# Reading a minibinder interface on a DUF493 protein

The target is the DUF493 domain-containing protein of Aliarcobacter thereius.

Target sequence: MIDLNQHKLELEYPCSWEYKLVVLENCNVKQIVKQIILEREHNIKESRTSSKGKFKSYTLKMLVHSDDDRTEIFKILGEHKEIKMVL

Starting binder: QNRKEEIKISKEQAWEYLARMQPAINRFKISDSIVKRFHEVAKAFEDGDPDDDSFASLEDEIIEAIMSQDD

A model of the two together, with the target as the first chain:
Amino acid sequence: MIDLNQHKLELEYPCSWEYKLVVLENCNVKQIVKQIILEREHNIKESRTSSKGKFKSYTLKMLVHSDDDRTEIFKILGEHKEIKMVL
Amino acid sequence: QNRKEEIKISKEQAWEYLARMQPAINRFKISDSIVKRFHEVAKAFEDGDPDDDSFASLEDEIIEAIMSQDD
Repeated sequence: MIDLNQHKLELEYPCSWEYKLVVLENCNVKQIVKQIILEREHNIKESRTSSKGKFKSYTLKMLVHSDDDRTEIFKILGEHKEIKMVL
Repeated sequence: QNRKEEIKISKEQAWEYLARMQPAINRFKISDSIVKRFHEVAKAFEDGDPDDDSFASLEDEIIEAIMSQDD
């Protein structure tokens, strides 16, 4: 088993980053994202709807400024009750 | 018509996505075949040049599996 947590990311900031969000179909993802990142520039595109139609996936693309910024956004997105999973 | 071939991602972004997929695989019922491909893709990134198409296909399958499971 490869230990993925031991790899150091050496990113040049600022950089464009993508988060994959899985949410309920009826969820207002744009409002949720705005609550989390406020006035930061971003782009949200719908990617997929589940075969049952219950969930949708979105790609959130935005500029991140540091390892702390990137990982804090990931954490807050993943803690949101309406976001089933963030990748 | 404007075609953008921006499918290639940096090795750093790929490693981060793989690291994020591991918790999803642990949390959700992901088929053994997808888990096997996850490890093959991760090994390819560790051993050499990654295959962008295999990575994108793997990501889509994992997201679909997550989306198909009710709590």

Every structure here is computed, and every verdict on binding comes from a predicted interface, not a measurement.

## The three helices and the target's strands

What happens when the starting binder, our first incumbent, takes L18Q, K43R and E64N?

Prediction: The modelled interface deteriorates. In the incumbent, binder E64 on helix 3 forms a salt bridge with target R48, while binder L18 and K43 only graze target L4 and I2, respectively. Asparagine removes the bridging charge, but the variant cannot be placed reliably on the target, and any of its mutations could be responsible.

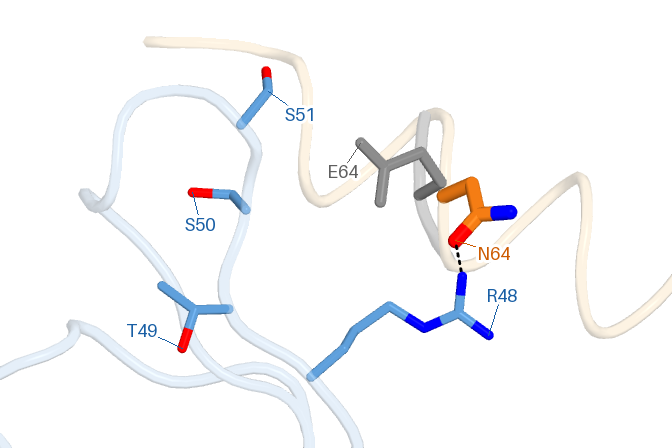
Binder E64N beside target R48, T49, S50 and S51, with the old side chain gray, the new one orange and target residues blue. Each close-up shows one of several predicted models, with close polar atoms joined by dashes; the text counts only contacts that most of the models share.

How does the binder fare with A24G, K43Q and I63L?

Prediction: It is a poorer predicted binder, with an uncertain placement. Binder I63 normally rests against target K20 and L87, whereas A24 and K43 make only glancing contact. Leucine branches differently from isoleucine and glycine can loosen a helix, so both are plausible costs, though neither is tested alone.

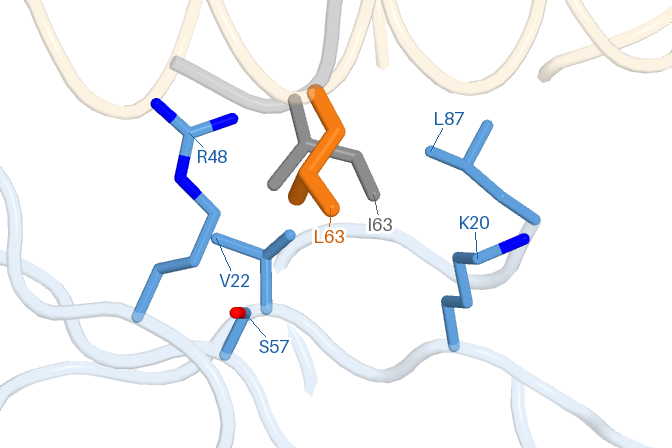
Binder I63L among target K20, V22, R48, S57 and L87.

What does Q13N, on helix 1, do by itself?

Prediction: The modelled interface holds about level, and the incumbent stays. The shorter amide still reaches target W17. Elsewhere, binder Y17 loses its packing and backbone hydrogen bond with target E18, and binder F38 leaves target L4, at no evident net cost.

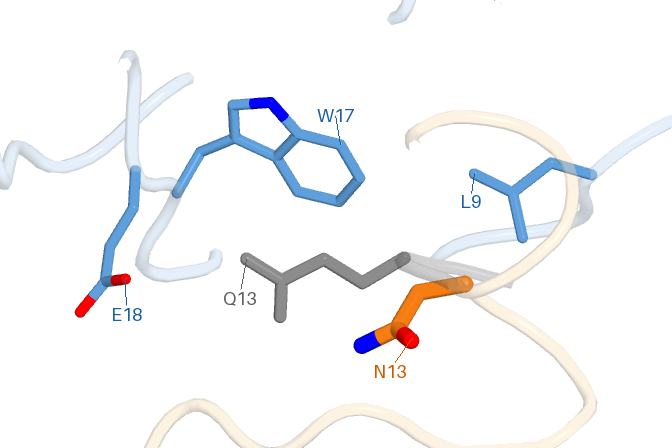
Binder Q13N near target L9, W17 and E18.

What follows from pairing F38S with M67D?

Prediction: The complex is predicted to be about as stable as before, so neither mutation is kept. Binder S38 gives up the contact with target L4. Binder M67 lies across target V22, R48 to S50 and F55 to S57; aspartate instead hydrogen-bonds to target S50 and the backbone of K52. These polar contacts may offset the lost packing.

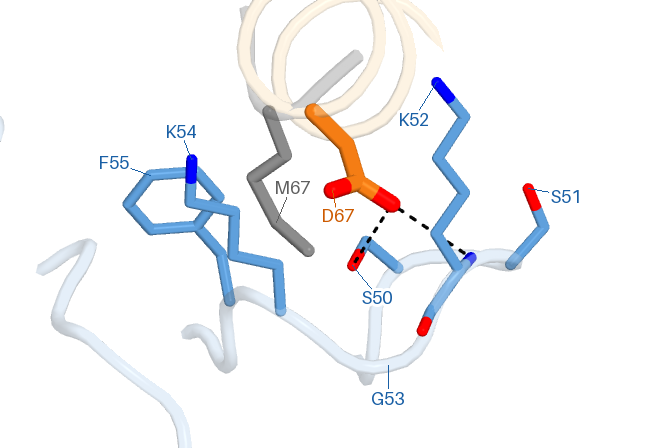
Binder M67D beside target S50 to F55, with the old binder laid onto the new pose.

Where do E12R and I66M take the design?

Prediction: Together they are predicted to destabilize the complex. Binder E12 touches target L11, while binder I66 fits against target V22, K84 and M85 and makes a backbone hydrogen bond to K84. Flexible methionine may fill that site less well than branched isoleucine, but without a dependable pose this remains a guess.

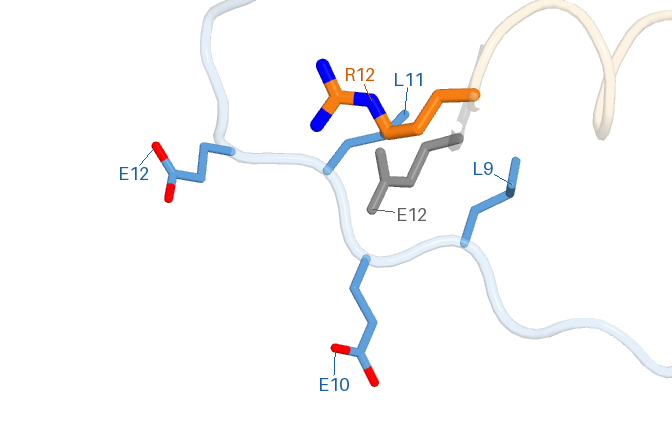
Binder E12R near target L9 to E12, with the variant laid onto the earlier design's pose.

How do two glutamines, H39Q and E64Q, affect the interface?

Prediction: Predicted binding is essentially unchanged, and the incumbent remains. Binder position 39 trades packing on target M1 for a faint touch on I2. Binder Q64 still lies against target R48 without the salt bridge, and binder Q13 gains a hydrogen bond to the backbone of target E18. The bridge appears dispensable in this setting.

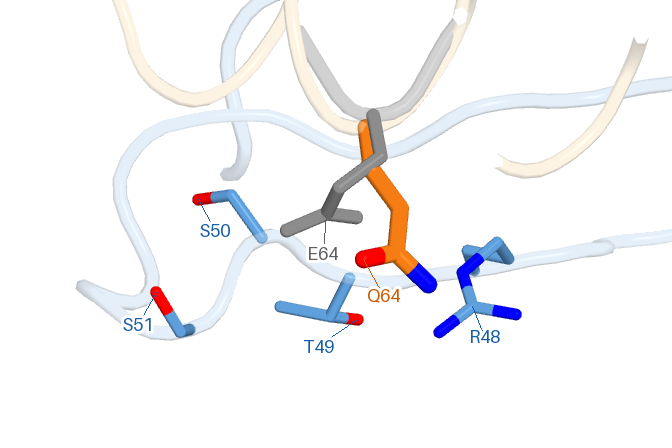
Binder E64Q beside target R48 to S51.

## Around target W17, K84 and the binder's periphery

What comes of the neighboring mutations E12F and Q13R?

Prediction: The modelled interface is neither clearly better nor worse, so the pair is set aside. Binder F12 extends from target L11 to L9, W17 and R70. Binder R13 keeps target W17 but brings positive charge near target K20, and binder Y17 loses target E18. Gains and losses may cancel.

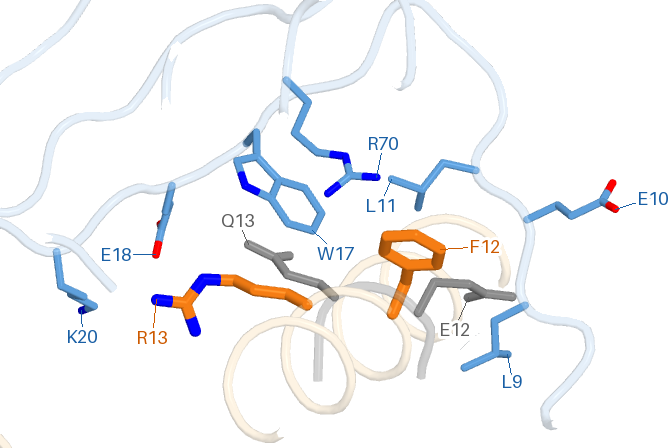
Binder E12F and Q13R with target L9, L11, W17, K20 and R70.

What if R27I and F28H alter the end of helix 1 and the adjoining loop?

Prediction: A poorer predicted binder results, with no trustworthy pose. In the incumbent, F28 leans on target K84 and M85, which binder R27 only brushes. Histidine is smaller and more polar than phenylalanine and may suit those long side chains less, although removing the arginine could also matter.

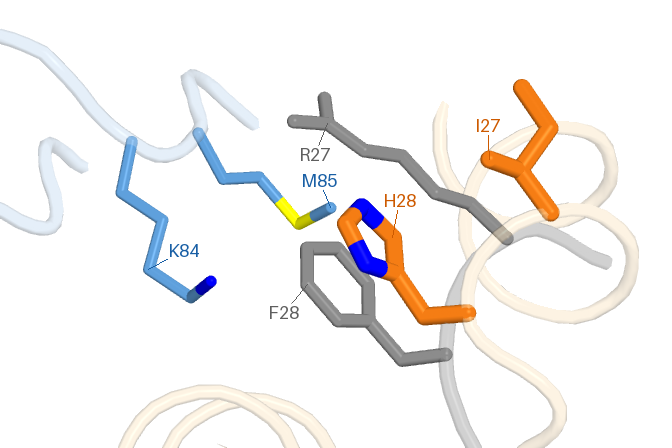
Binder R27I and F28H next to target K84 and M85.

How does the design respond to D52M on helix 3?

Prediction: The modelled interface improves, and this variant becomes the incumbent. Neither aspartate nor methionine makes lasting contact with the target here, and the one contact change is that binder M67 leaves target T49. The contacts do not explain the gain.

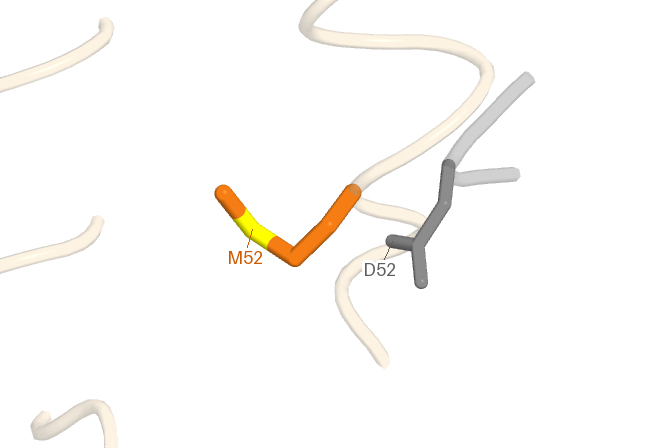
Binder D52M, with no target residue close enough to be drawn.

With M52 in place, what do Q13W, E59N and M67D do?

Prediction: They are predicted to destabilize the complex severely, and no reliable pose emerges. The mutations put a bulky ring at a position facing target W17, remove the charge that pairs with target K20, and replace the broadly packed methionine. Since M67D is tolerated alongside F38S, the damage may come from its partners or from the combination.

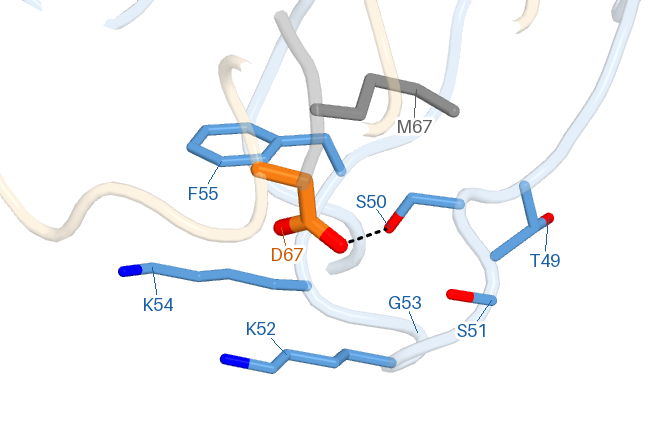
Binder M67D alongside target T49 to F55.

## The target's N-terminal segment and the F74 patch

What is the effect of F38W and A42S on helix 2?

Prediction: This is a better predicted binder, and both mutations carry forward. Neither old residue holds a steady contact in the incumbent. Now binder W38 reaches target L4, and binder S42 sits against target I2 and L4. On helix 1, binder K8 gains target E10, while binder E12 hydrogen-bonds to target H7 and touches L9. Fuller coverage of the target's N-terminal segment plausibly explains the gain, which belongs to the pair.

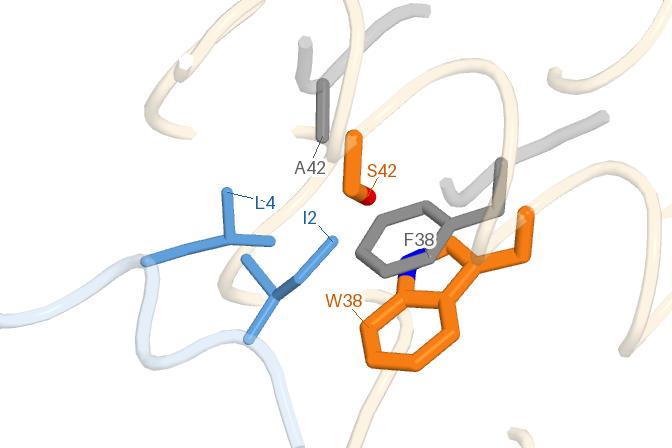
Binder F38W and A42S with target I2 and L4.

How do Q13N and E64Q behave together in this incumbent?

Prediction: The modelled interface deteriorates. Binder N13 touches target L11 and W17 but lacks the hydrogen bond that Q13 now makes to the backbone of target E18. Binder Q64 loses the salt bridge to target R48, the pose shifts, and the new contacts of binder K8 and E12 disappear. Mutations tolerated in earlier variants need not be tolerated together in a new background.

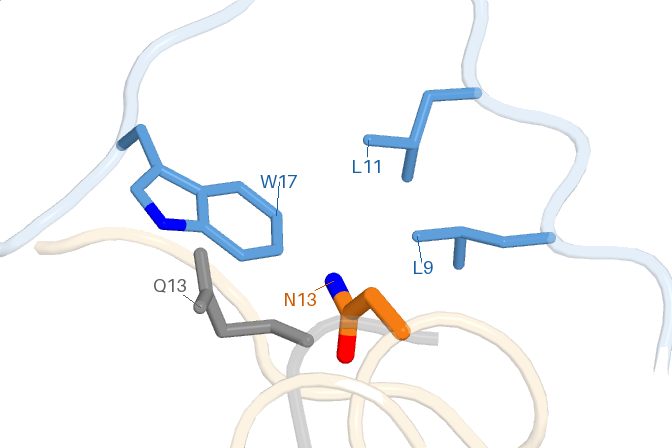
Binder Q13N near target L9, L11 and W17, with the old binder laid onto the new pose.

What about E16S, R20H and H39Q?

Prediction: The trio is predicted to stabilize the complex and joins the incumbent. Binder S16 keeps target W17 but gives up L9 and a salt bridge with R70. Binder H20 meets target F74 and L87 just as arginine does, binder Q39 leaves target M1 to graze I2, and binder F28 regains target M85. A mostly neutral ring may suit the hydrophobic F74 patch better than a charged chain, though no variant isolates that effect.

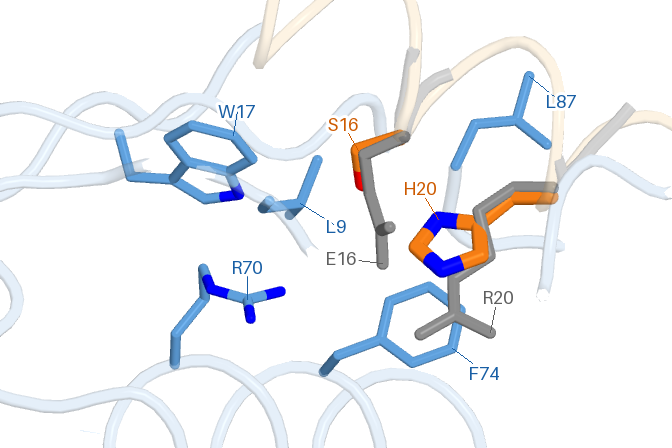
Binder E16S and R20H with target L9, W17, R70, F74 and L87.

## Along helix 1 and the target strand beside it

What does W15T do to the complex?

Prediction: Its computed stability hardly moves, and W15 stays. The binder's tryptophan contacts target L4 and H7, whereas threonine contacts target L9. Binder K8 also leaves target E10, and binder E12 loses its hydrogen bonds to target H7 and the E10 backbone. Neither the large ring nor those bonds appear essential here.

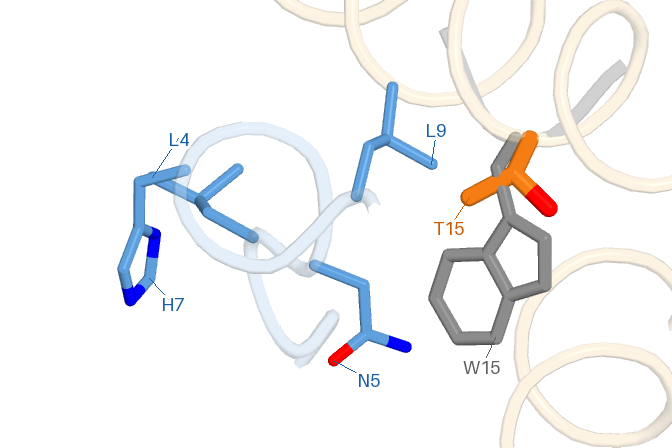
Binder W15T among target L4, N5, H7 and L9.

How do two phenylalanines, K8F and L18F, fare?

Prediction: The variant is a far poorer predicted binder. Binder F8 loses the lysine's contact with target E10, and position 18 merely shifts its light touch from target L4 to I2. Binder E12 again loses its hydrogen bonds, but W15T sheds those with little consequence, so the contacts do not account for so large a drop.

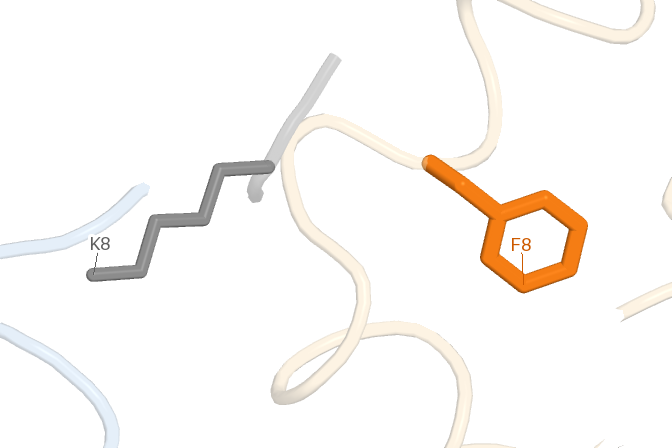
Binder K8F, with the old binder laid onto the new pose and no target residue near enough to be drawn.

What results from H20M together with D71L at the binder's tail?

Prediction: The modelled interface deteriorates sharply. Binder M20 keeps target F74 but loses L87, while position 71 only skims target K84 in either form. The pose shifts, and binder K8 and E12 lose contacts with the target's N-terminal loop. Hydrophobicity alone may be insufficient at position 20, although D71L could share the blame.

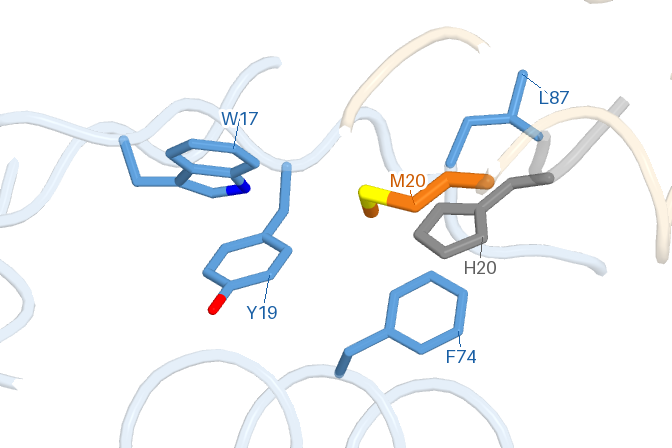
Binder H20M with target W17, Y19, F74 and L87.

What happens when Q13N accompanies the charge reversal E59R?

Prediction: The pair is predicted to stabilize the complex, and both are kept. Binder N13 preserves the contacts with target W17 and E18, including the backbone hydrogen bond. Binder position 59 switches its salt bridge from target K20 to target E18, although the arginine lies against the like-charged K20. Binder I9 gains target C15 and W17. Because Q13N alone is neutral in the starting design, the new bridge is an appealing explanation, but E59R is never tested separately.

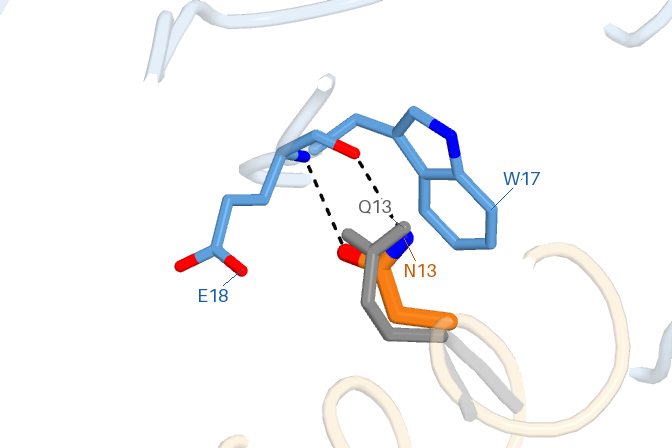
Binder Q13N beside target W17 and E18.

## The whole interface

This last incumbent is the best design overall and a far better predicted binder than the start. It carries Q13N, E16S, R20H, F38W, H39Q, A42S, D52M and E59R.

Final binder: QNRKEEIKISKENAWSYLAHMQPAINRFKISDSIVKRWQEVSKAFEDGDPDMDSFASLRDEIIEAIMSQDD

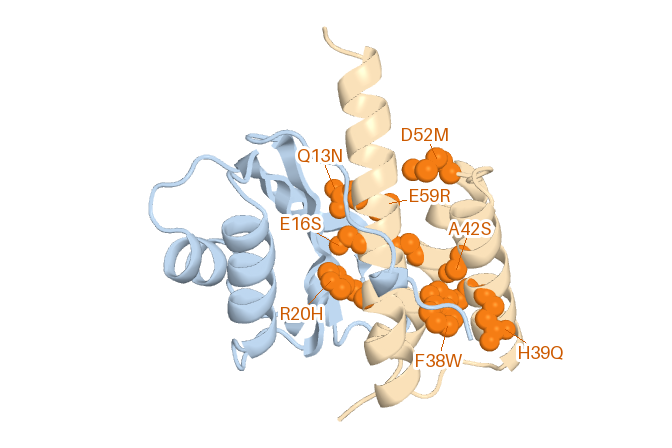
The final complex, with the target pale blue, the binder pale orange and side chains that differ from the start shown as orange spheres.

On binder helix 1, the predictions favor modest polar side chains at 13 and 16 against target W17, with N13 and Y17 hydrogen-bonding to the backbone of target E18. They favor designs with histidine at 20 against target F74 and L87. On helix 2, a large aromatic at 38 paired with serine at 42 covers target I2 and L4, while binder K8 and E12 meet the nearby target loop.

On helix 3, the favored design pairs binder R59 with target E18 and binder E64 with target R48, though that second bridge is not always needed. It retains hydrophobic I63, I66 and M67 across the target's strands, along with the loop residue F28 against target K84 and M85. Methionine at binder 52 is also favored, for no visible reason.

The predictions disfavor most strongly K8F with L18F, H20M with D71L, and Q13W with E59N and M67D, so adding hydrophobic residues is no general remedy. Variants that replace binder F28, I63 or I66 are also poorer predicted binders. Each of these warnings comes from a combination of mutations, and applies most securely to that combination.